# Reshaping a minibinder against a Bacteroidota alpha-1,2-mannosidase

The target was an alpha-1,2-mannosidase from Bacteroidota, or possibly one domain of it. Its binding site combined a helical surface, bearing tyrosines and aliphatic side chains, with neighboring polar loops.

Target sequence: MDNRGAIYGYTMVYRETKDPKYLDFAQKVTQVYLDRLPEDLIPYWDFDAPDIPNTTRDASAAAVVASALLELSTLTKDENLAKEYRNKGEGMLVELSKNYQSKDVNTACLLHSTGHAPAGSEIDYSIVYADYYYVEALLRLKKLNEGIPVLAALHKI

Starting 65-residue minibinder: DDDDNRKDMRKLLKKMLKRAEKAEEKVKERIEAEKDSPDGEELKKELEVIERMKAMLEELLDDDD

The predicted pose of the binder on its target:
Amino acid sequence: MDNRGAIYGYTMVYRETKDPKYLDFAQKVTQVYLDRLPEDLIPYWDFDAPDIPNTTRDASAAAVVASALLELSTLTKDENLAKEYRNKGEGMLVELSKNYQSKDVNTACLLHSTGHAPAGSEIDYSIVYADYYYVEALLRLKKLNEGIPVLAALHKI
Amino acid sequence: DDDDNRKDMRKLLKKMLKRAEKAEEKVKERIEAEKDSPDGEELKKELEVIERMKAMLEELLDDDD
């Protein structure tokens, strides 16, 4: 039951407050998360699911964490952590782009849950929570590459 | 190969942009219909997310000339 949004949330609060305890929280929760990732960097829906590796992946979490790590890499004061976060964030984006876009990224994909639309009119759009963070992460990577287009960078090799 | 992968990625981003535009229209219609209720505030937050996603997609697509 990892709080996969916590990396993003603590990074954001650190950015806004500059309170060093939130940087520390972001780095610690990141290490717990990274230690539990499978080799391809895309988490299972539950890290402790009894049917791993034959169970569902959480592409949403990967997108959120990739976006967070690309920002955290610019905020952390440890050069080795900065490199690791940048490399892992980029690796998550590469894996999502190669293997999770061709497998219909849109199916993960309600813009909001029915719990927030009490009129019973859930808007059936394919705007995906994961899509937002994936696009945000792409843009963050583009900026880190100092003007190198992200689309070209993601297809190295 | 690299040109093909870039074209595929560009197609995906355009698809996302079209969906975001459609979602924007529907959310704006719902905001107008529910402007006097608490659900309108949640819809306004959703619209902000959609608008930011559109802006990011447009920036990514502009650089891929």
């Amino acid at each position: 039951m990892d709080n996969r949004g916590a990396i993003y949330g603590y990074t954001m609060v650190y950015r806004e407050t500059k309170d060093p305890k939130y940087l520390d929280f972001a780095q610690k929760v990141t290490q717990v998360y990274l230690d539990r990732l499978p080799e391809d960097l895309i988490p299972y829906w539950d890290f402790d699911a009894p049917d791993i590796p034959n169970t569902t992946r959480d592409a949403s979490a990967a997108a959120v964490v990739a976006s967070a790590l690309l920002e955290l890499s610019t905020l952390t004061k440890d050069e080795n952590l900065a490199k690791e976060y940048r490399n892992k964030g980029e690796g998550m984006l590469v894996e999502l782009s190669k293997n999770y876009q061709s497998k219909d990224v849109n199916t993960a994909c309600l813009l909001h849950s029915t719990g927030h639309a009490p009129a019973g009119s859930e808007i059936d759009y394919s705007i995906v929570y994961a899509d937002y963070y994936y696009v945000e992460a792409l843009l963050r990577l583009k900026k880190l590459n100092e003007g190198i287009p992200v689309l070209a960078a993601l297809h190295k090799i | 190969d690299d040109d093909d992968n870039r074209k595929d990625m560009r197609k995906l981003l355009k698809k996302m942009l079209k969906r975001a535009e459609k979602a924007e229209e529907k959310v704006k219609e719902r905001i107008e219909a529910e402007k006097d209720s608490p659900d309108g505030e949640e819809l306004k937050k959703e619209l902000e997310v959609i608008e930011r996603m559109k802006a990011m997609l447009e920036e990514l697509l502009d650089d891929d000339d």

At the start, the binder's second helix laid Val49, Met53, Met56, Leu57 and Leu60 along target Tyr132, Val135, Leu138 and Leu139, while binder Glu59 and Asp63 formed salt bridges with target Lys142. The first helix added contacts through residues including Leu12 and Met16.

Every structure and outcome here reflects a computational model's view of the interface, not a laboratory measurement. Each variant was made from the parent sequence, meaning the best design up to that point.

## 1. Arg30Ile/Leu43Thr

The Arg30Ile/Leu43Thr variant brought no predicted gain or loss. Both original residues had only grazed target Ile123, with Arg30 also brushing Ser121, and neither replacement held a contact. These marginal contacts appeared dispensable, and the parent sequence stayed.

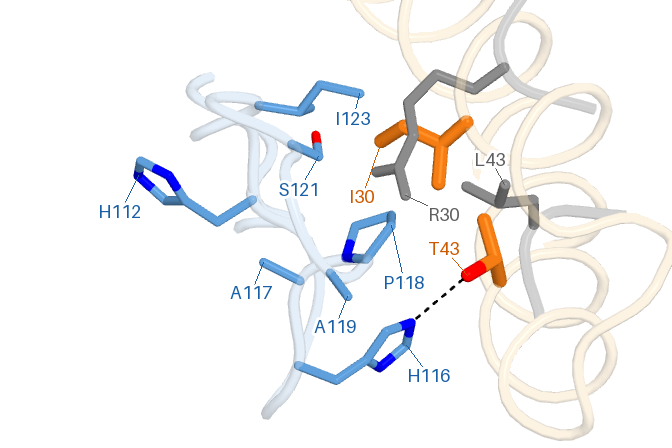
Arg30Ile/Leu43Thr near target Ser121 and Ile123, with old side chains in gray, new ones in orange and target residues in blue. Only one of the repeated predictions is pictured each time, with dashes for its possible hydrogen bonds; the text goes by what most predictions agree on, which may be fewer bonds.

## 2. Arg19Tyr/Glu46Lys/Arg52Ala/Met56Val

Bearing Arg19Tyr/Glu46Lys/Arg52Ala/Met56Val, the binder was predicted to bind far less strongly and was set aside. It could not be placed reliably on the target. Of the four original residues, only Met56 had been well engaged, against target Tyr132, Val135, Glu136 and Leu139. A short, branched valine may not span that surface, though its effect was not isolated.

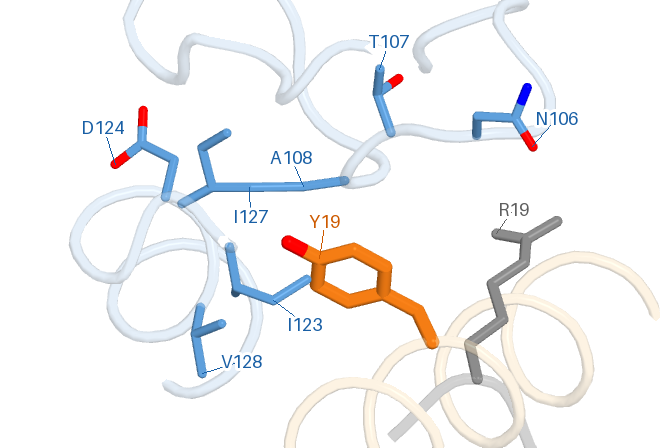
Arg19Tyr near target Asn106, Thr107 and Ile127.

## 3. Ala23Asp/Val27Thr

Ala23Asp/Val27Thr improved predicted affinity, and both substitutions entered the parent sequence. In the first helix, Asp23 reached target Ile123, where alanine had made no lasting contact. Thr27 traded valine's contact with Ile123 for a hydrogen bond to target Tyr125; threonine resembles valine in shape but offers a hydroxyl.

Elsewhere, binder Lys26 met target Ile123, Leu43 met Tyr125, and Glu46 hydrogen-bonded to Tyr129, suggesting that this whole end had settled more closely.

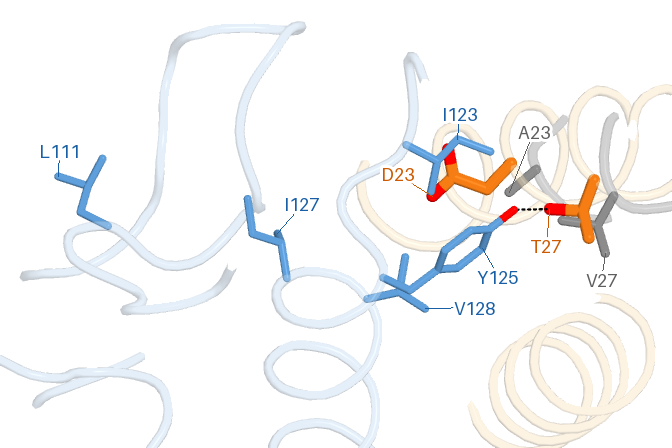
Ala23Asp/Val27Thr beside target Ile123 and Tyr125.

## 4. Met9Leu/Lys15Glu/Arg19Glu/Glu59Arg

In the computational screen, Met9Leu/Lys15Glu/Arg19Glu/Glu59Arg was predicted to weaken binding greatly and was discarded. No dependable binding arrangement emerged. Binder Lys15 and Arg19 had hydrogen-bonded to the target backbone at Ser102, Val105 and Thr107, and glutamate cannot replace them as a donor. Arg59 also put a positive charge where glutamate had paired with target Lys142. Any of these charge reversals could have contributed.

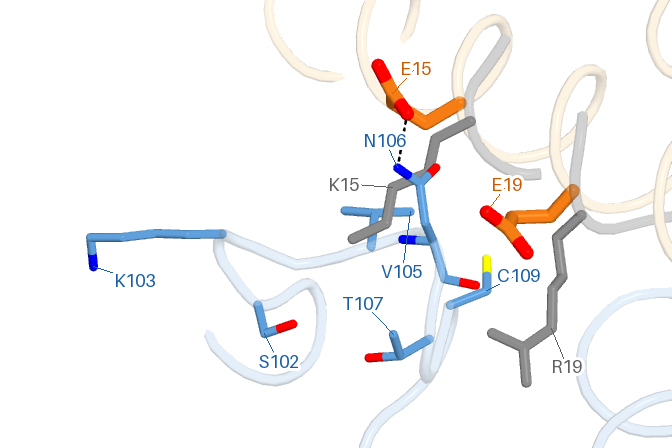
Lys15Glu/Arg19Glu near target Ser102, Val105 and Thr107.

## 5. Asp1Asn/Met9Ile/Arg19Leu/Glu46Ala

In silico, the affinity of Asp1Asn/Met9Ile/Arg19Leu/Glu46Ala was on par with the parent sequence, which was retained. Leu19 gave up the bonds to the target loop, and Ala46 lost the bond to target Tyr129 while still touching Tyr125. Ile9 kept target Leu151 and added Ser97 and Leu154. Either those hydrogen bonds mattered little or the added packing compensated.

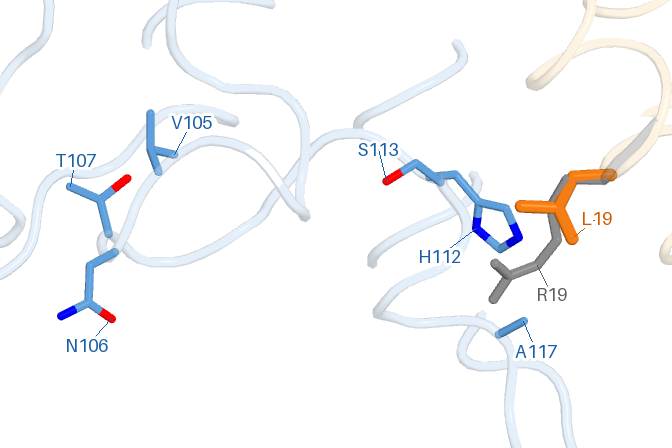
Arg19Leu near target Val105, Asn106 and Thr107.

## 6. Asp2Tyr/Val49Tyr/Glu59Gly/Asp63Glu

For Asp2Tyr/Val49Tyr/Glu59Gly/Asp63Glu, the computed verdict was a large loss, so the parent sequence stood. Tyr49 touched target Tyr129 and Tyr132, as valine had, gaining no partners for its bulk. Both salt bridges to target Lys142 disappeared, and Gly59 also lost target Leu139. Those losses, glycine's tendency to loosen helices, or crowding at position 49 might account for the result.

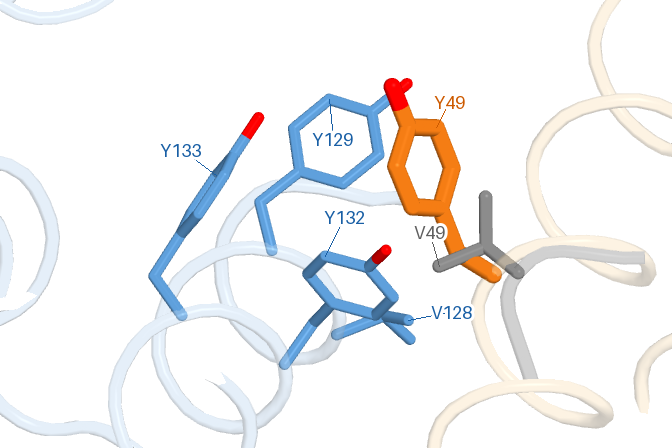
Val49Tyr beside target Tyr129 and Tyr132.

## 7. Arg10Pro/Lys26Ser

The Arg10Pro/Lys26Ser variant was predicted to bind about as well as the parent sequence and was not adopted. Ser26 only skimmed target Ile123, where lysine had packed, and binder Arg19 lost its loop bonds. Binder Glu59 gained contacts with target Leu154 and His155. Proline usually disrupts helices, yet Pro10, off the interface, brought no evident net penalty in this pairing.

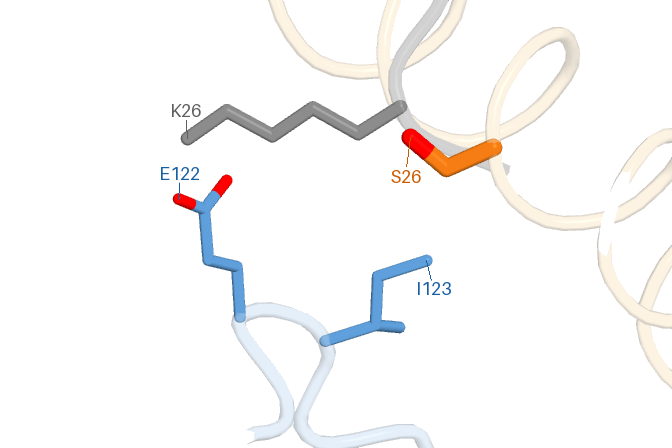
Lys26Ser near target Glu122 and Ile123.

## 8. Asp1Tyr/Arg10Lys/Leu12His/Ile50Val

With Asp1Tyr/Arg10Lys/Leu12His/Ile50Val, the binder was expected to bind less strongly and was dropped. Leu12 had rested against target Gln101 and Tyr134, whereas His12 kept only Gln101. The other three positions made little contact before or after, so a poorer fit of polar histidine against the tyrosine ring was a plausible cause.

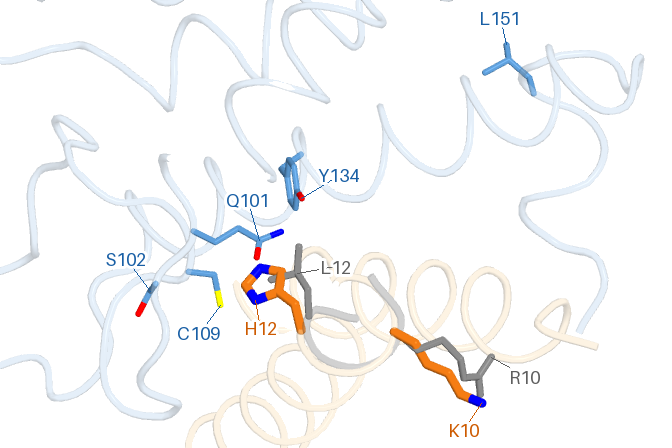
Arg10Lys/Leu12His with target Gln101, Tyr134 and Leu151.

## 9. Arg6Tyr/Lys15Arg/Lys26Met/Leu60Lys

Arg6Tyr/Lys15Arg/Lys26Met/Leu60Lys sharply weakened predicted affinity and was rejected. The binder's placement became uncertain. Leu60 had lain against target Leu138 and Leu139, a nonpolar patch that would poorly accommodate lysine's charge. However, the other three substitutions also altered contacting residues.

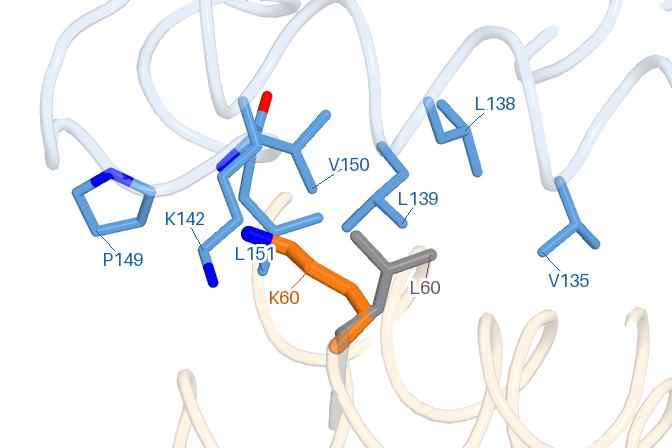
Leu60Lys, laid onto the earlier design's pose, near target Leu138, Leu139 and Lys142.

## 10. Asp2Glu/Arg6Glu

In the screen, Asp2Glu/Arg6Glu was predicted to leave binding about unchanged, and the parent sequence remained. Glu2 still touched target His155 and Glu6 still touched Leu151, and each added a backbone hydrogen bond with His155. Any benefit may have been offset as binder Arg19 released target Val105 and Lys26 released Ile123.

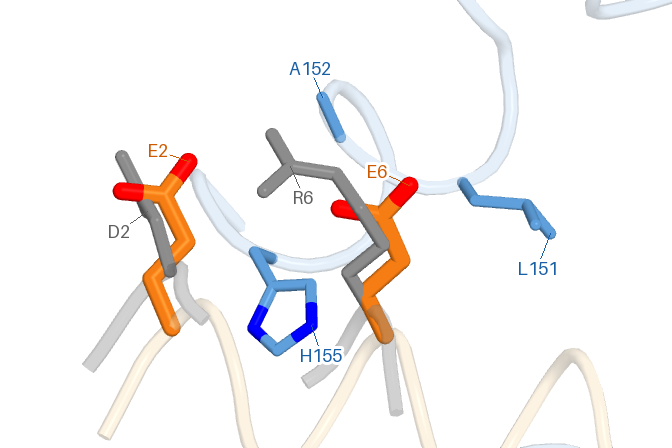
Asp2Glu/Arg6Glu near target Leu151 and His155.

## 11. Asp23Asn/Arg52Lys

The modelled affinity of Asp23Asn/Arg52Lys was level with the parent sequence, so neither substitution was kept. Asn23 met target Ile123 as aspartate had, and Lys52, like arginine, merely brushed target Tyr132. The negative charge at position 23 therefore seemed unnecessary.

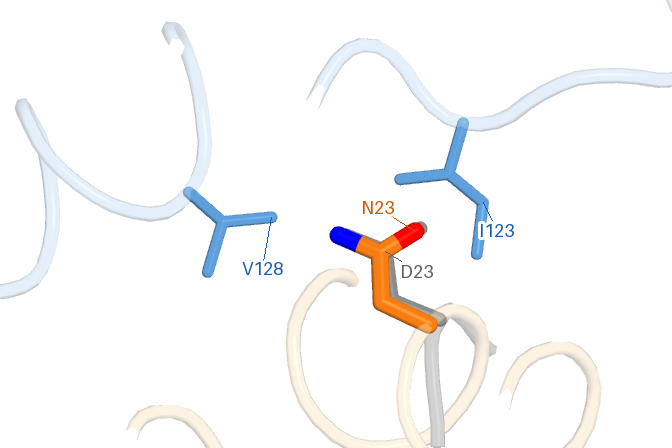
Asp23Asn near target Ile123 and Val128.

## 12. Arg19Met/Arg30Gln/Glu46Arg/Leu57Phe

The predicted verdict on Arg19Met/Arg30Gln/Glu46Arg/Leu57Phe was a heavy loss, and it went no further. Binder Glu46 had hydrogen-bonded to target Tyr129, and Leu57 had fitted against target Val135. A positive charge at 46 might be unwelcome, consistent with the earlier lysine variant, or Phe57 might be too bulky. Without a trustworthy complex, the contacts could not settle this.

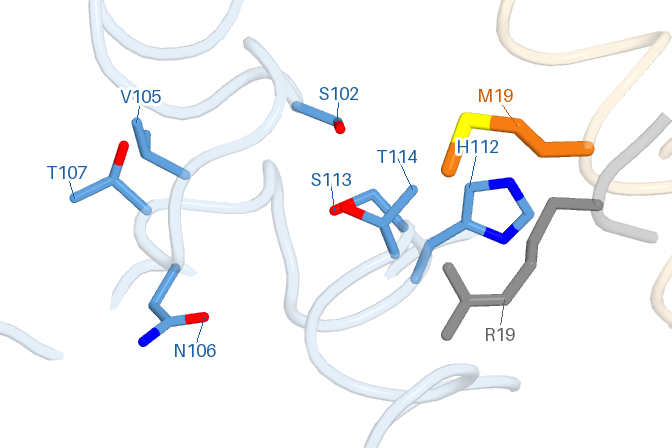
Arg19Met near target Val105, Asn106 and Thr107.

## 13. Arg10His/Met16Ser/Met56Glu/Glu59Asp

The Arg10His/Met16Ser/Met56Glu/Glu59Asp variant was one to drop, with far worse predicted binding. It found no reliable orientation. Binder Met16 had covered target Cys109, Asp131, Tyr134 and Val135, while Met56 also met Val135. Shrinking one methionine and placing a negative charge near target Glu136 with the other substitution probably undermined the hydrophobic center of the interface.

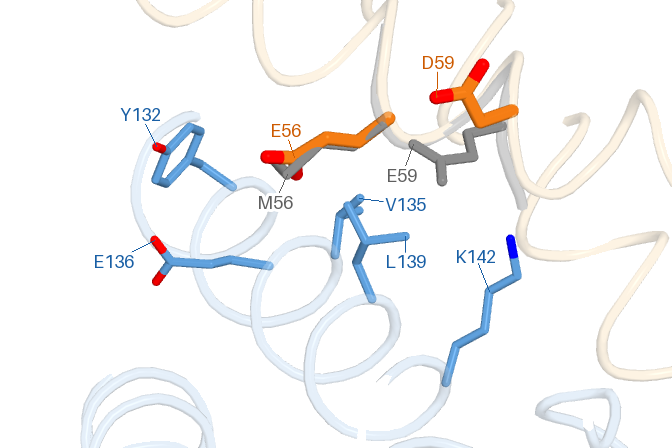
Met56Glu/Glu59Asp, laid onto the earlier design's pose, near target Val135, Glu136, Leu139 and Lys142.

## 14. Asp2Ser/Glu46Leu

Bearing Asp2Ser/Glu46Leu, the binder was predicted to bind more strongly and became the parent sequence. In the second helix, Glu46 had touched target Tyr125 and hydrogen-bonded to Tyr129. Leu46 instead nestled among Ile123, Tyr125, Val128 and Tyr129. Ser2 lost aspartate's contact with target His155.

Covering this aromatic and aliphatic patch with leucine was the likelier source of the gain, although it was not tested alone. The gain came despite binder Arg19, Asp23 and Thr27 losing their respective contacts with target Val105, Ile123 and Tyr125.

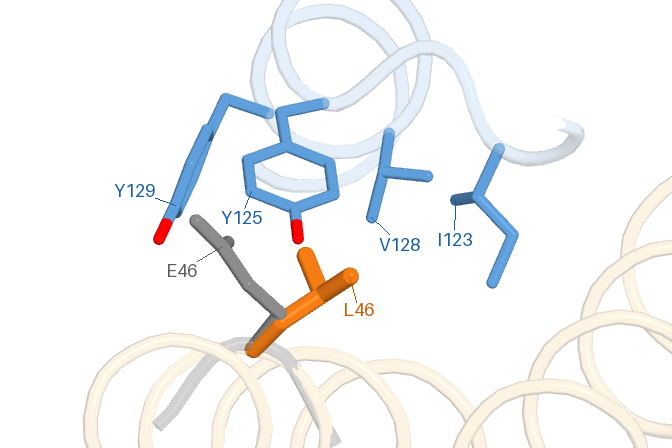
Glu46Leu among target Ile123, Tyr125, Val128 and Tyr129.

## 15. Leu12Phe/Arg19Pro

Leu12Phe/Arg19Pro weakened computed affinity and was not carried forward. Phe12 kept target Gln101 and Tyr134 but lost Cys109, and binder Met16 lost its own contact with Tyr134. Pro19 gave up the hydrogen bond to target Thr107. The larger ring may have displaced Met16, or proline may have distorted the middle of the first helix.

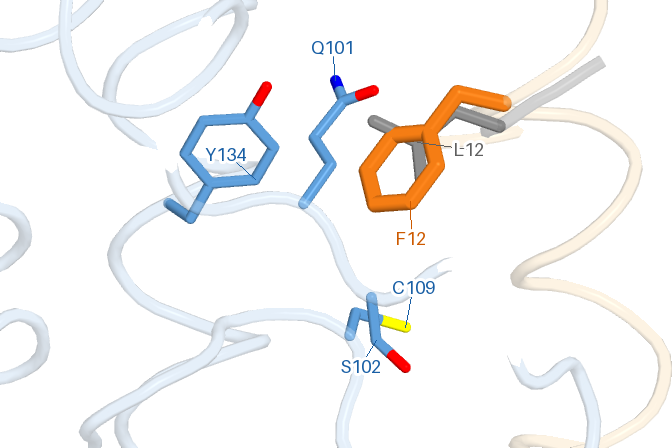
Leu12Phe near target Gln101, Cys109 and Tyr134.

## 16. Asp1Ser/Asn5Glu/Val49Thr/Asp63Gly

In the screen, Asp1Ser/Asn5Glu/Val49Thr/Asp63Gly was predicted to strengthen binding, and all four substitutions joined the parent sequence. Thr49 sat against target Tyr129 and Tyr132, just as the similarly sized valine had. Ser1, Glu5 and Gly63 made no stable contacts, and Asn5's hydrogen bond to target His155 was gone. The contacts did not explain this improvement.

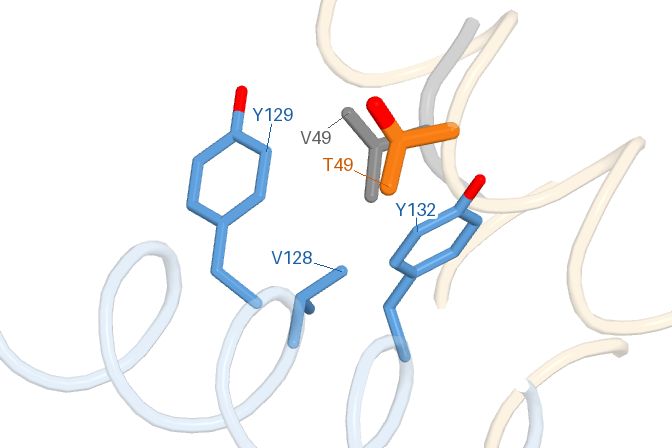
Val49Thr beside target Val128, Tyr129 and Tyr132.

## 17. Lys22Arg/Arg30Met

In silico, Lys22Arg/Arg30Met roughly matched the affinity of the parent sequence, which stayed in place. Position 22 remained out of contact, and Met30 leaned on target Ser121, whereas arginine had grazed Tyr125. As in the first variant, position 30 appeared peripheral.

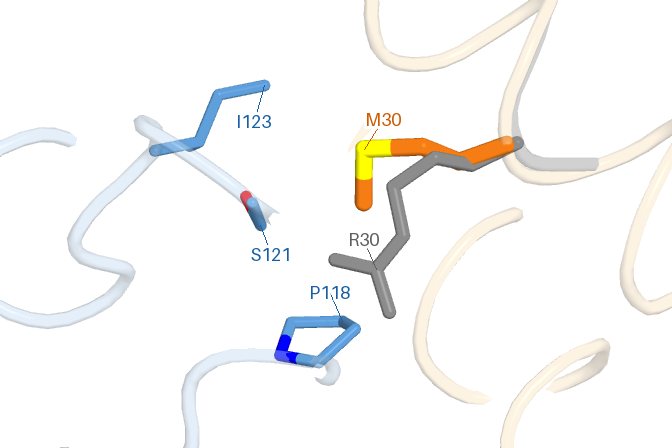
Arg30Met near target Pro118, Ser121 and Ile123, with the old binder laid onto the new pose.

## 18. Met9Ala/Arg19Asn/Ala55Ser/Leu60Met

For Met9Ala/Arg19Asn/Ala55Ser/Leu60Met, the computed verdict was a loss, and the variant was discarded. Met60 preserved leucine's contacts with target Leu138 and Leu139 but not Lys142. Ala9 touched target Leu151, Asn19 skimmed the target loop, and Ser55 stayed off the interface. A looser fit at 60 was one possibility; another was that asparagine and serine favor helices less than the residues they replaced.

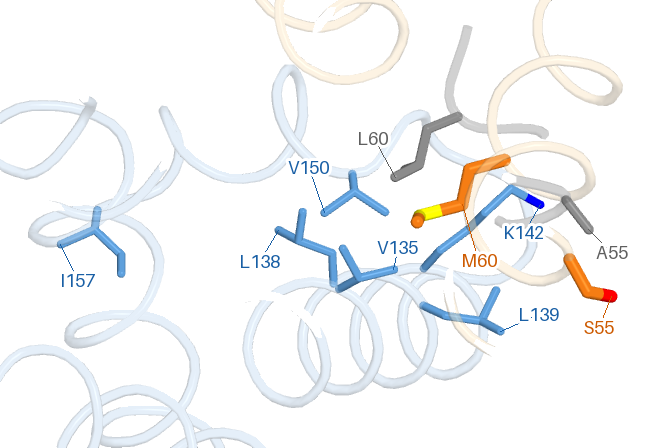
Ala55Ser/Leu60Met with target Leu138, Leu139 and Lys142.

## 19. Met9Tyr/Arg19Trp/Leu46Ile/Met56Lys

The Met9Tyr/Arg19Trp/Leu46Ile/Met56Lys variant was predicted to bind far worse and was dropped. Lys56 retained all of methionine's neighbors but brought a charge beside target Val135 and Leu139. Ile46 lost target Val128, and binder Glu42 lost target Tyr125. New packing by Tyr9 on target Leu138 and by Trp19 along the target loop did not rescue it, suggesting that suitable chemistry mattered more than added contact.

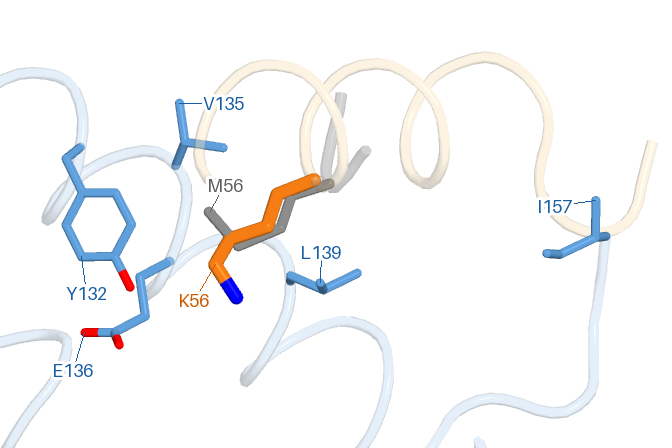
Met56Lys among target Tyr132, Val135, Glu136 and Leu139.

## The final design

Variant 16 was the best overall, with far better predicted binding than the start. It carried Asp1Ser/Asp2Ser/Asn5Glu/Ala23Asp/Val27Thr/Glu46Leu/Val49Thr/Asp63Gly, and its interface was modelled with confidence.

Final sequence: SSDDERKDMRKLLKKMLKRAEKDEEKTKERIEAEKDSPDGEELKKLLETIERMKAMLEELLDGDD

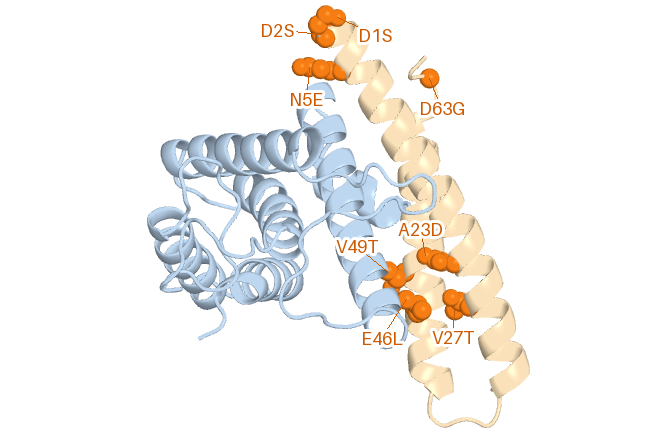
The final complex, with the target in pale blue, the binder in pale orange and side chains that differ from the start as orange spheres.

## What this target wants from a binder

The predictions favored a largely nonpolar stripe along the binder's second helix. At one end, Leu46 covered target Tyr125, Val128 and Tyr129, Glu42 also leaned on Tyr125, and a compact threonine or valine at 49 fitted against Tyr129 and Tyr132. In the center, binder Met53, Met56 and Leu57 gathered around target Val135. At the other end, binder Glu59 met target Leu139, and Leu60 covered Leu138, Leu139 and Lys142. From the first helix, the favored residues were Leu12 against target Gln101 and Met16 against Asp131, Tyr134 and Val135.

The predictions disfavored variants with charge at binder position 56 or 60, positive charge at 46, shorter side chains at 16 or 56, aromatic rings at 12, 49 or 57, or any tested replacement of Glu59 or Leu60. These substitutions always came with others, so each warning is an inference. Hydrogen bonds at the edges proved more negotiable, and the favored approach was to preserve the hydrophobic center and extend it toward target Tyr125 and Tyr129.